The starting design was a nanobody with no reliably modelled position on its target, a DUF1934 domain-containing protein from an Oscillospiraceae bacterium. All structures and binding effects described here were computed, and none was tested by experiment.

Target sequence: MSKKEAVISIKGTQFVDEQSDATELSVVGTLKKTDKGFVIEYDDYESVTGGKTVIALGDGALLMTRYGDITTEMYFKEGERSNSEYSTPYGNMTVGIYTVQLAYAEGENAVTVLLEYNIDFNSGFAARNILEISVNIKN

Starting nanobody: QVQLVESGGGLVQPGGRLRLSCAASGFWFPIIYIQWYRQSPGTERELVAAISAVNDKTDYGDSVKGRFTISRDNAKTTVYLEMNSLKPEDTATYYCSAFLLFLRYWGRGTQVTVSS

Residues are numbered sequentially along each chain, without an antibody numbering scheme. Every mutation was in the nanobody, whose binding loops are CDR1, CDR2 and CDR3.

The first trial, F102W/L103M, enlarged an aromatic ring in CDR3 and made its neighbour more flexible. Neither original residue had a dependable partner. The pair was predicted to impair binding, and with the complex still poorly defined, no contact explained why.

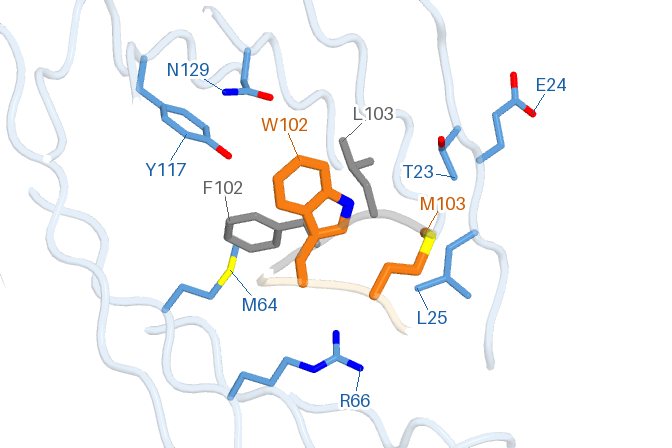
F102W/L103M with target Thr23, Glu24, Leu25, Met64 and Arg66, showing old side chains in gray, new ones in orange and target residues in blue. Throughout, dashed lines are the polar contacts of just the one model drawn; the description keeps to bonds found in a majority of the models.

Y33L, also made in the starting design, replaced a CDR1 tyrosine whose contacts were unknown. Affinity was expected to fall. Leucine lacks both the ring and the hydroxyl, but the placement remained too uncertain to say whether either mattered.

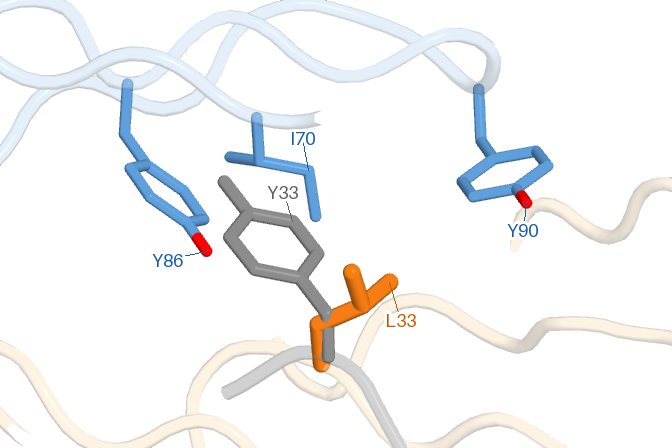
Y33L with target Ile70, Tyr86 and Tyr90, the old binder overlaid on the new pose.

R104P exchanged a CDR3 arginine, likewise without an assigned partner, for proline. This was predicted to impair binding. Proline restricts the backbone and removes the charge, though the model again offered no trustworthy interface in which to judge these effects.

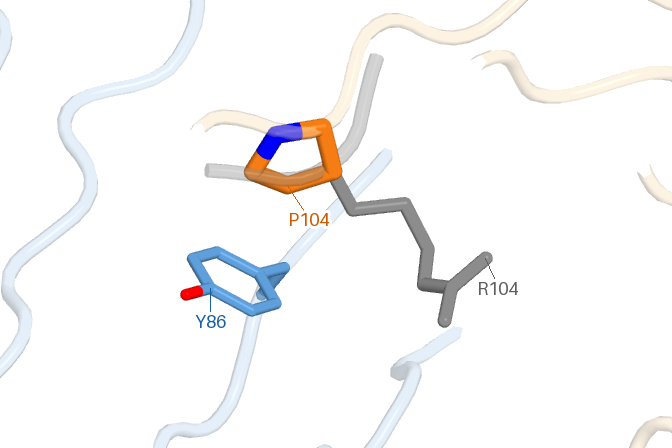
R104P with target Tyr86, the old binder overlaid on the new pose.

In CDR2, N55G removed the side chain of an asparagine with no established contacts. Predicted binding was essentially unchanged. The nanobody still lacked a settled position, and the starting design remained the current lead.

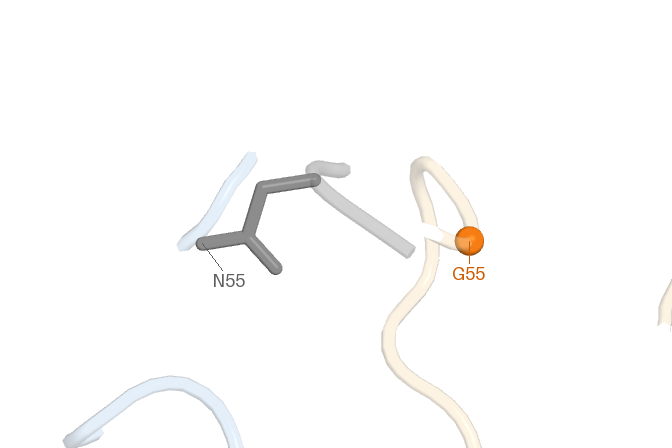
N55G, with the old binder overlaid on the new pose and no target residue near enough to draw.

A53L lengthened a nearby CDR2 alanine that also had no known partner. It was predicted to improve binding greatly, and the variant became the current lead. A defined pose emerged, yet Leu53 only grazed target Tyr90. So small a contact hardly explained the gain; leucine may instead have favored a loop shape that let other residues engage.

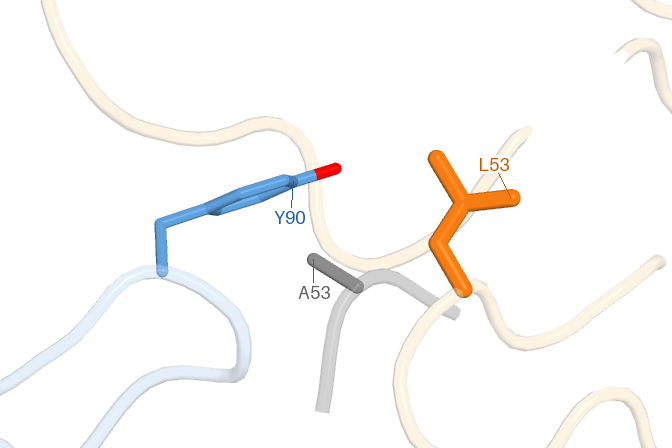
A53L with target Tyr90.

I32Y/N55W/Y105S altered all three loops. In the current lead, Ile32 rested against target Ile70, Asn55 brushed target Asp69, and Tyr105 lay on target Thr23. The combination was expected to reduce affinity sharply. The defined pose disappeared, perhaps through crowding by the new rings or loss of the Tyr105 contact, but the mutations could not be judged separately.

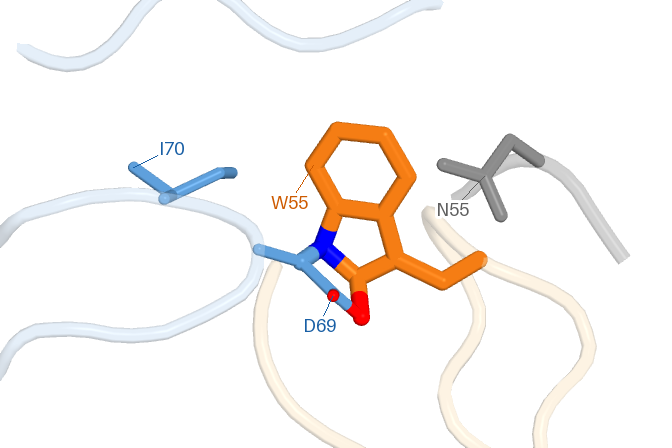
N55W with target Asp69 and Ile70.

F29G/I32E/V54D replaced three hydrophobic residues. On the target, Phe29 had touched Met93 and Phe121, Ile32 had touched Ile70, and Val54 had met Asp69, Ile70 and Pro89. Together the mutations were predicted to improve binding, and all were carried forward.

Glu32 formed a salt bridge with target Arg66, while Gly29 and Asp54 made only marginal contacts. The nanobody's Trp28 gained packing against target Val16 and Ile119, giving up its contacts with Gln14 by hydrogen bond and Phe125 by packing, and nanobody Val2 reached target Asp21. The charge pair or the resettling of CDR1 could have supplied the benefit.

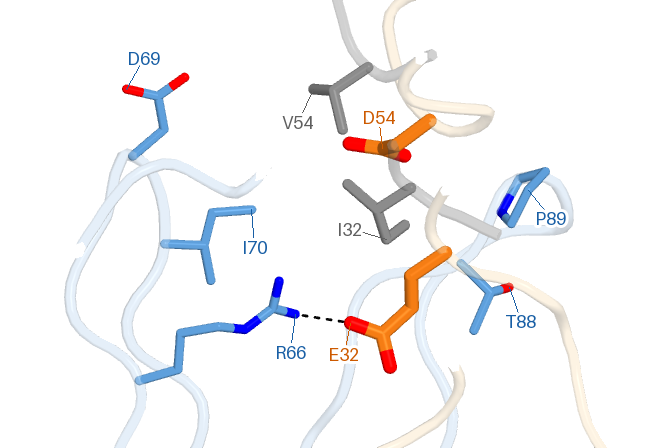
V54D and I32E with target Arg66, Asp69, Ile70, Thr88 and Pro89.

L100Y placed an aromatic side chain at a CDR3 position where leucine had no persistent target contact. A large loss of affinity was expected. Tyr100 scarcely reached target Phe121, and the nanobody shifted, separating its Trp28 from target Gln14 and Val16 and its Val2 from target Asp21. The ring apparently disturbed more useful packing than it supplied.

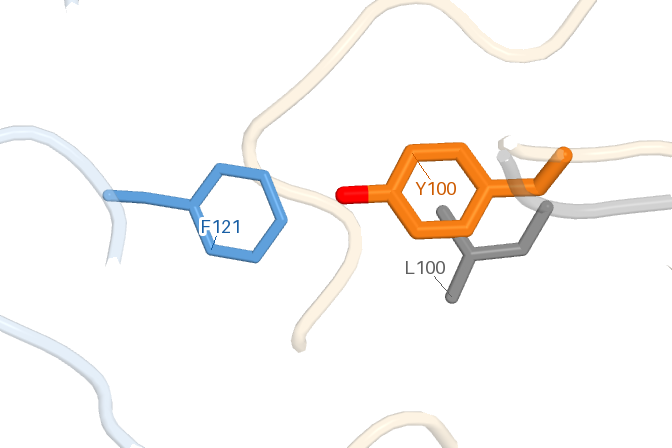
L100Y with target Phe121.

R104P was then tried in the current lead, where Arg104 made a backbone-to-backbone hydrogen bond with target Glu24 and a salt bridge with target Asp44. It was predicted to impair binding severely. Pro104 touched target Leu25 and its backbone bonded to target Thr23, but both original interactions were gone. Proline has neither a backbone NH nor a positive charge, which probably made it a poor partner for this strand and the acidic loop nearby.

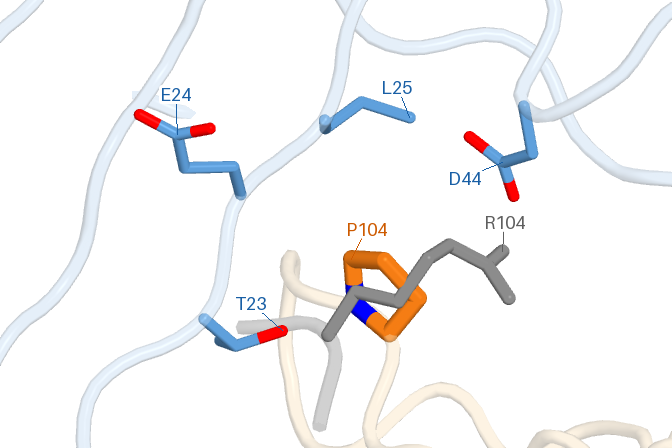
R104P with target Thr23, Glu24, Leu25 and Asp44.

E32R/L101F reversed the charge of Glu32, the partner of target Arg66, and enlarged Leu101, which lay against target Tyr86 and Phe121. The pair was expected to enhance affinity and became part of the current lead.

Phe101 kept the leucine's partners and added target Met74, Val95 and Ile119, suggesting that it filled this hydrophobic patch more completely. Arg32 lay along target Ile70 and hydrogen-bonded to the backbone of target Ser87. The nanobody's Tyr33 switched its hydrogen bond from target Asp44 to Asp69, while its Lys57 lost a salt bridge to that same Asp69. Either mutation, or both, could have produced the gain.

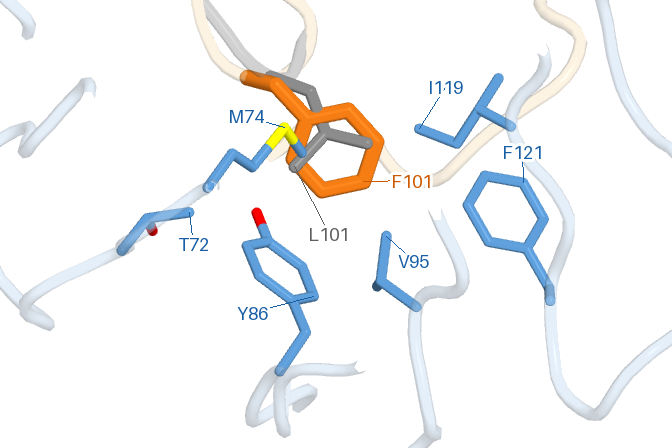
L101F with target Met74, Tyr86, Val95, Ile119 and Phe121.

G29W/Y33D changed two CDR1 residues. Gly29 had only skimmed target Phe121, whereas Tyr33 packed against target Glu46, Ser47 and Asp69 and hydrogen-bonded to the last. Binding was predicted to be greatly impaired, and no reliable pose remained. Aspartate would bring negative charge to an acidic surface, and tryptophan might crowd the loop, but their shares were unresolved.

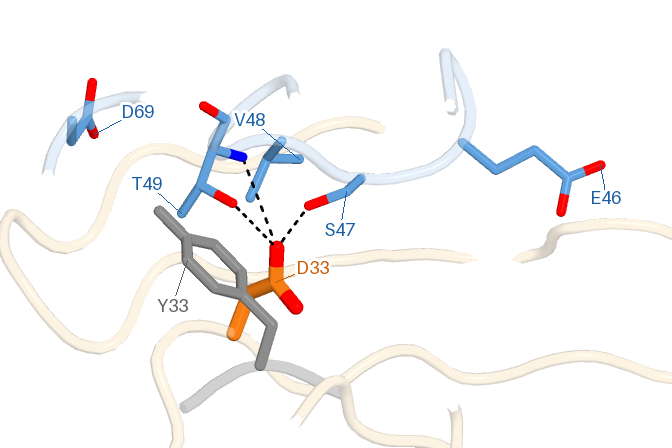
Y33D with target Glu46, Ser47, Val48, Thr49 and Asp69.

R32T shortened the side chain that ran past target Ile70 to the backbone of target Ser87. Affinity was expected to drop steeply. The model no longer placed the nanobody with confidence, plausibly because threonine was too short to reproduce the arginine's contacts.

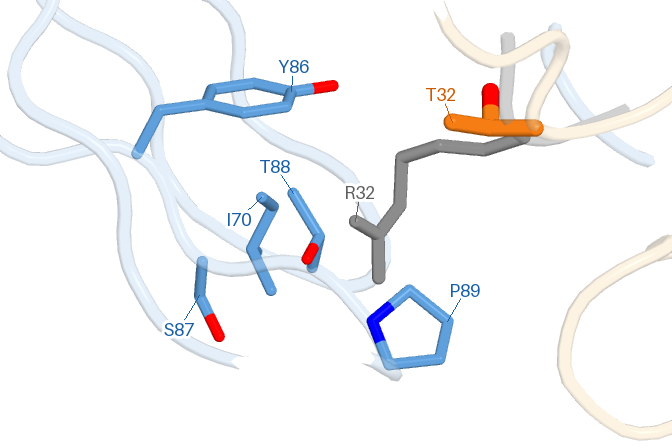
R32T with target Ile70, Tyr86, Ser87, Thr88 and Pro89, the variant overlaid on the earlier pose.

Y33F removed just the hydroxyl from the tyrosine that hydrogen-bonded to target Asp69. This was predicted to impair binding substantially, leaving the pose uncertain. Since the ring was retained, the result pointed to the hydroxyl as an important part of the fit against this polar surface.

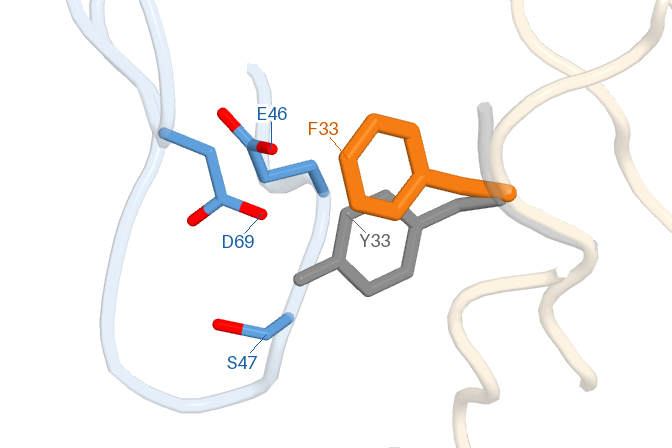
Y33F with target Glu46, Ser47 and Asp69, the variant overlaid on the earlier pose.

Y105Q replaced the CDR3 tyrosine that packed against target Gln14 and Thr23 and hydrogen-bonded to Gln14. A large reduction in affinity was expected, and the complex lost its defined arrangement. Glutamine can form hydrogen bonds but lacks a broad, rigid ring, so packing probably mattered here, consistent with the earlier variant containing Y105S.

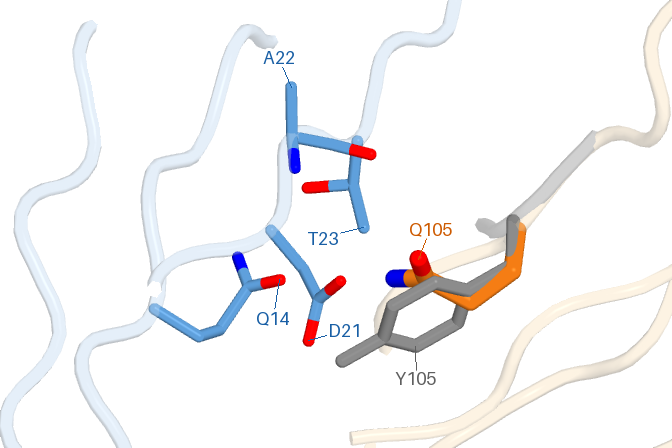
Y105Q with target Gln14, Asp21, Ala22 and Thr23, the variant overlaid on the earlier pose.

R32D put a short acidic residue in place of the arginine that contacted target Ile70 and Ser87. It was predicted to impair binding heavily, and no dependable pose was found. Aspartate could not donate the arginine's hydrogen bond, and it may have been too short to pair with target Arg66 as glutamate had.

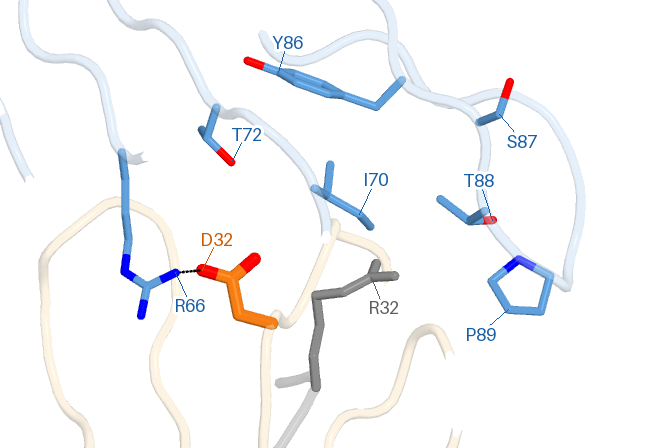
R32D with target Arg66, Ile70, Tyr86, Ser87 and Pro89.

R32E/N55G restored glutamate in place of that same arginine and trimmed Asn55, which had no lasting target contact. The pair was expected to reduce affinity markedly. Glu32 regained its salt bridge with target Arg66 and bonded to the backbone of target Asp69, but the nanobody shifted, and its Gln1 and Val2 lost contacts with the target strand from Gln19 to Asp21. Arginine thus seemed the better companion to Phe101, although a cost from N55G could not be excluded.

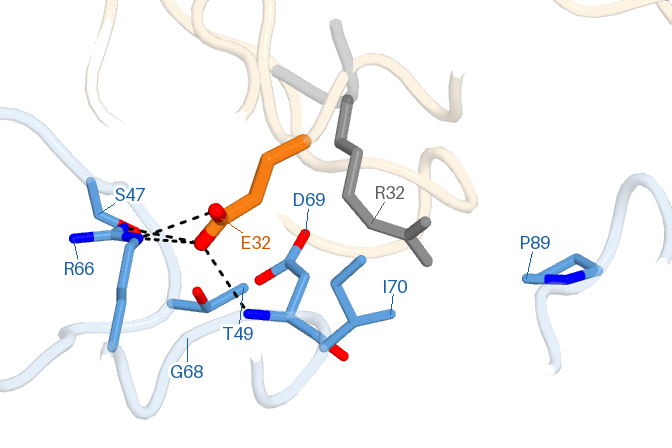
R32E with target Arg66, Asp69, Ile70 and Pro89.

Y33K offered a positive charge where the tyrosine had met target Glu46, Ser47 and Asp69. The predicted result was a severe impairment of binding, with no well-defined pose. Charge complementarity was apparently insufficient: taken with the leucine, aspartate and phenylalanine variants, this suggested a need for both ring and hydroxyl.

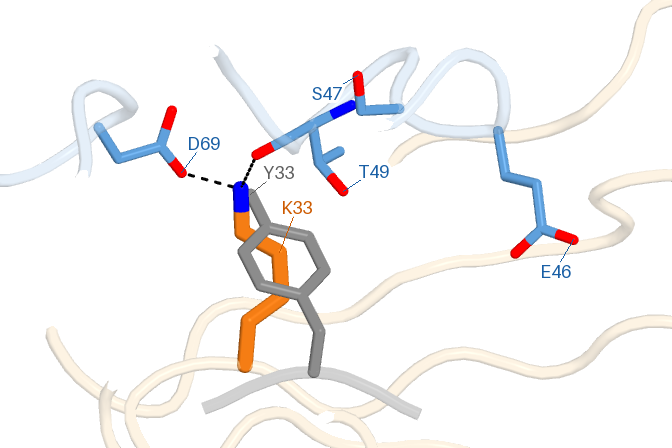
Y33K with target Glu46, Ser47, Thr49 and Asp69.

G29Y/D54T/F102Y touched every loop. Gly29 had been at the edge of target Phe121, Asp54 against target Pro89, and Phe102 against target Thr53, Met64, Thr65, Arg66, Thr72 and Met74. The combination was expected to reduce affinity greatly.

The nanobody adopted a different pose, with Tyr29 on target Ile70 and Thr88 and with Thr54 making no stable contact. Tyr102 hydrogen-bonded to target Thr72 and the backbone of target Met64 but lost target Thr53 and Thr65. The new bonds evidently did not offset the rearrangement, which could not be assigned to any one mutation.

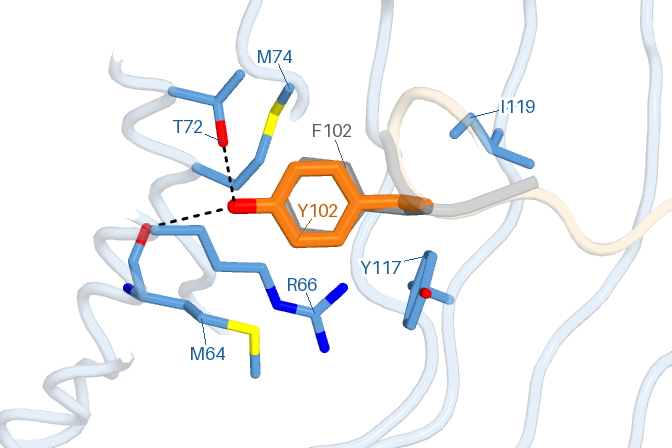
F102Y with target Met64, Arg66, Thr72 and Met74, the old binder overlaid on the new pose.

The best design overall was the one reached with E32R/L101F. It differed from the start by F29G/I32R/A53L/V54D/L101F, had a confidently modelled interface, and was predicted to bind far better.

Final nanobody: QVQLVESGGGLVQPGGRLRLSCAASGFWGPIRYIQWYRQSPGTERELVAAISLDNDKTDYGDSVKGRFTISRDNAKTTVYLEMNSLKPEDTATYYCSAFLFFLRYWGRGTQVTVSS

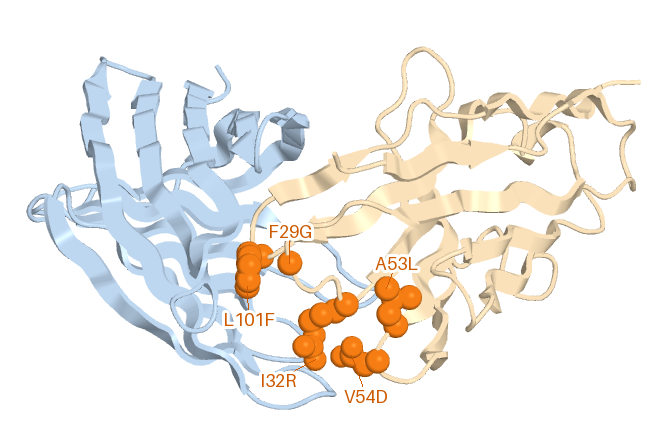
The final complex, with the target in pale blue, the nanobody in pale orange and side chains that differ from the start as orange spheres.

Against this target, the predictions favored aromatic side chains over the hydrophobic surface of its strands. The nanobody's Phe101 covered target Met74, Tyr86, Val95, Ile119 and Phe121, its Phe102 lay by target Met64, Thr72 and Met74, and its Trp28 met target Val16, Ile119 and Phe121. These assignments rested mainly on modelled contacts, since none of the three was changed alone.

Around that surface, the predictions favored particular polar residues: arginine at nanobody position 32 to reach the backbone of target Ser87, tyrosine at 33 for target Asp69, and tyrosine at 105 for target Gln14 and Thr23. Position 104 was best served by arginine, with a backbone free to pair with target Glu24 and a charge to meet target Asp44. Leucine at 53 was worth keeping despite its slight contact.

The predictions disfavored short side chains at nanobody position 32, every tested replacement of Tyr33 or Tyr105, proline at 104 and tyrosine at 100. Large rings at 29 were also doubtful, though judged only alongside other mutations. New hydrogen bonds or salt bridges offered little in the models when they came at the expense of the established pose.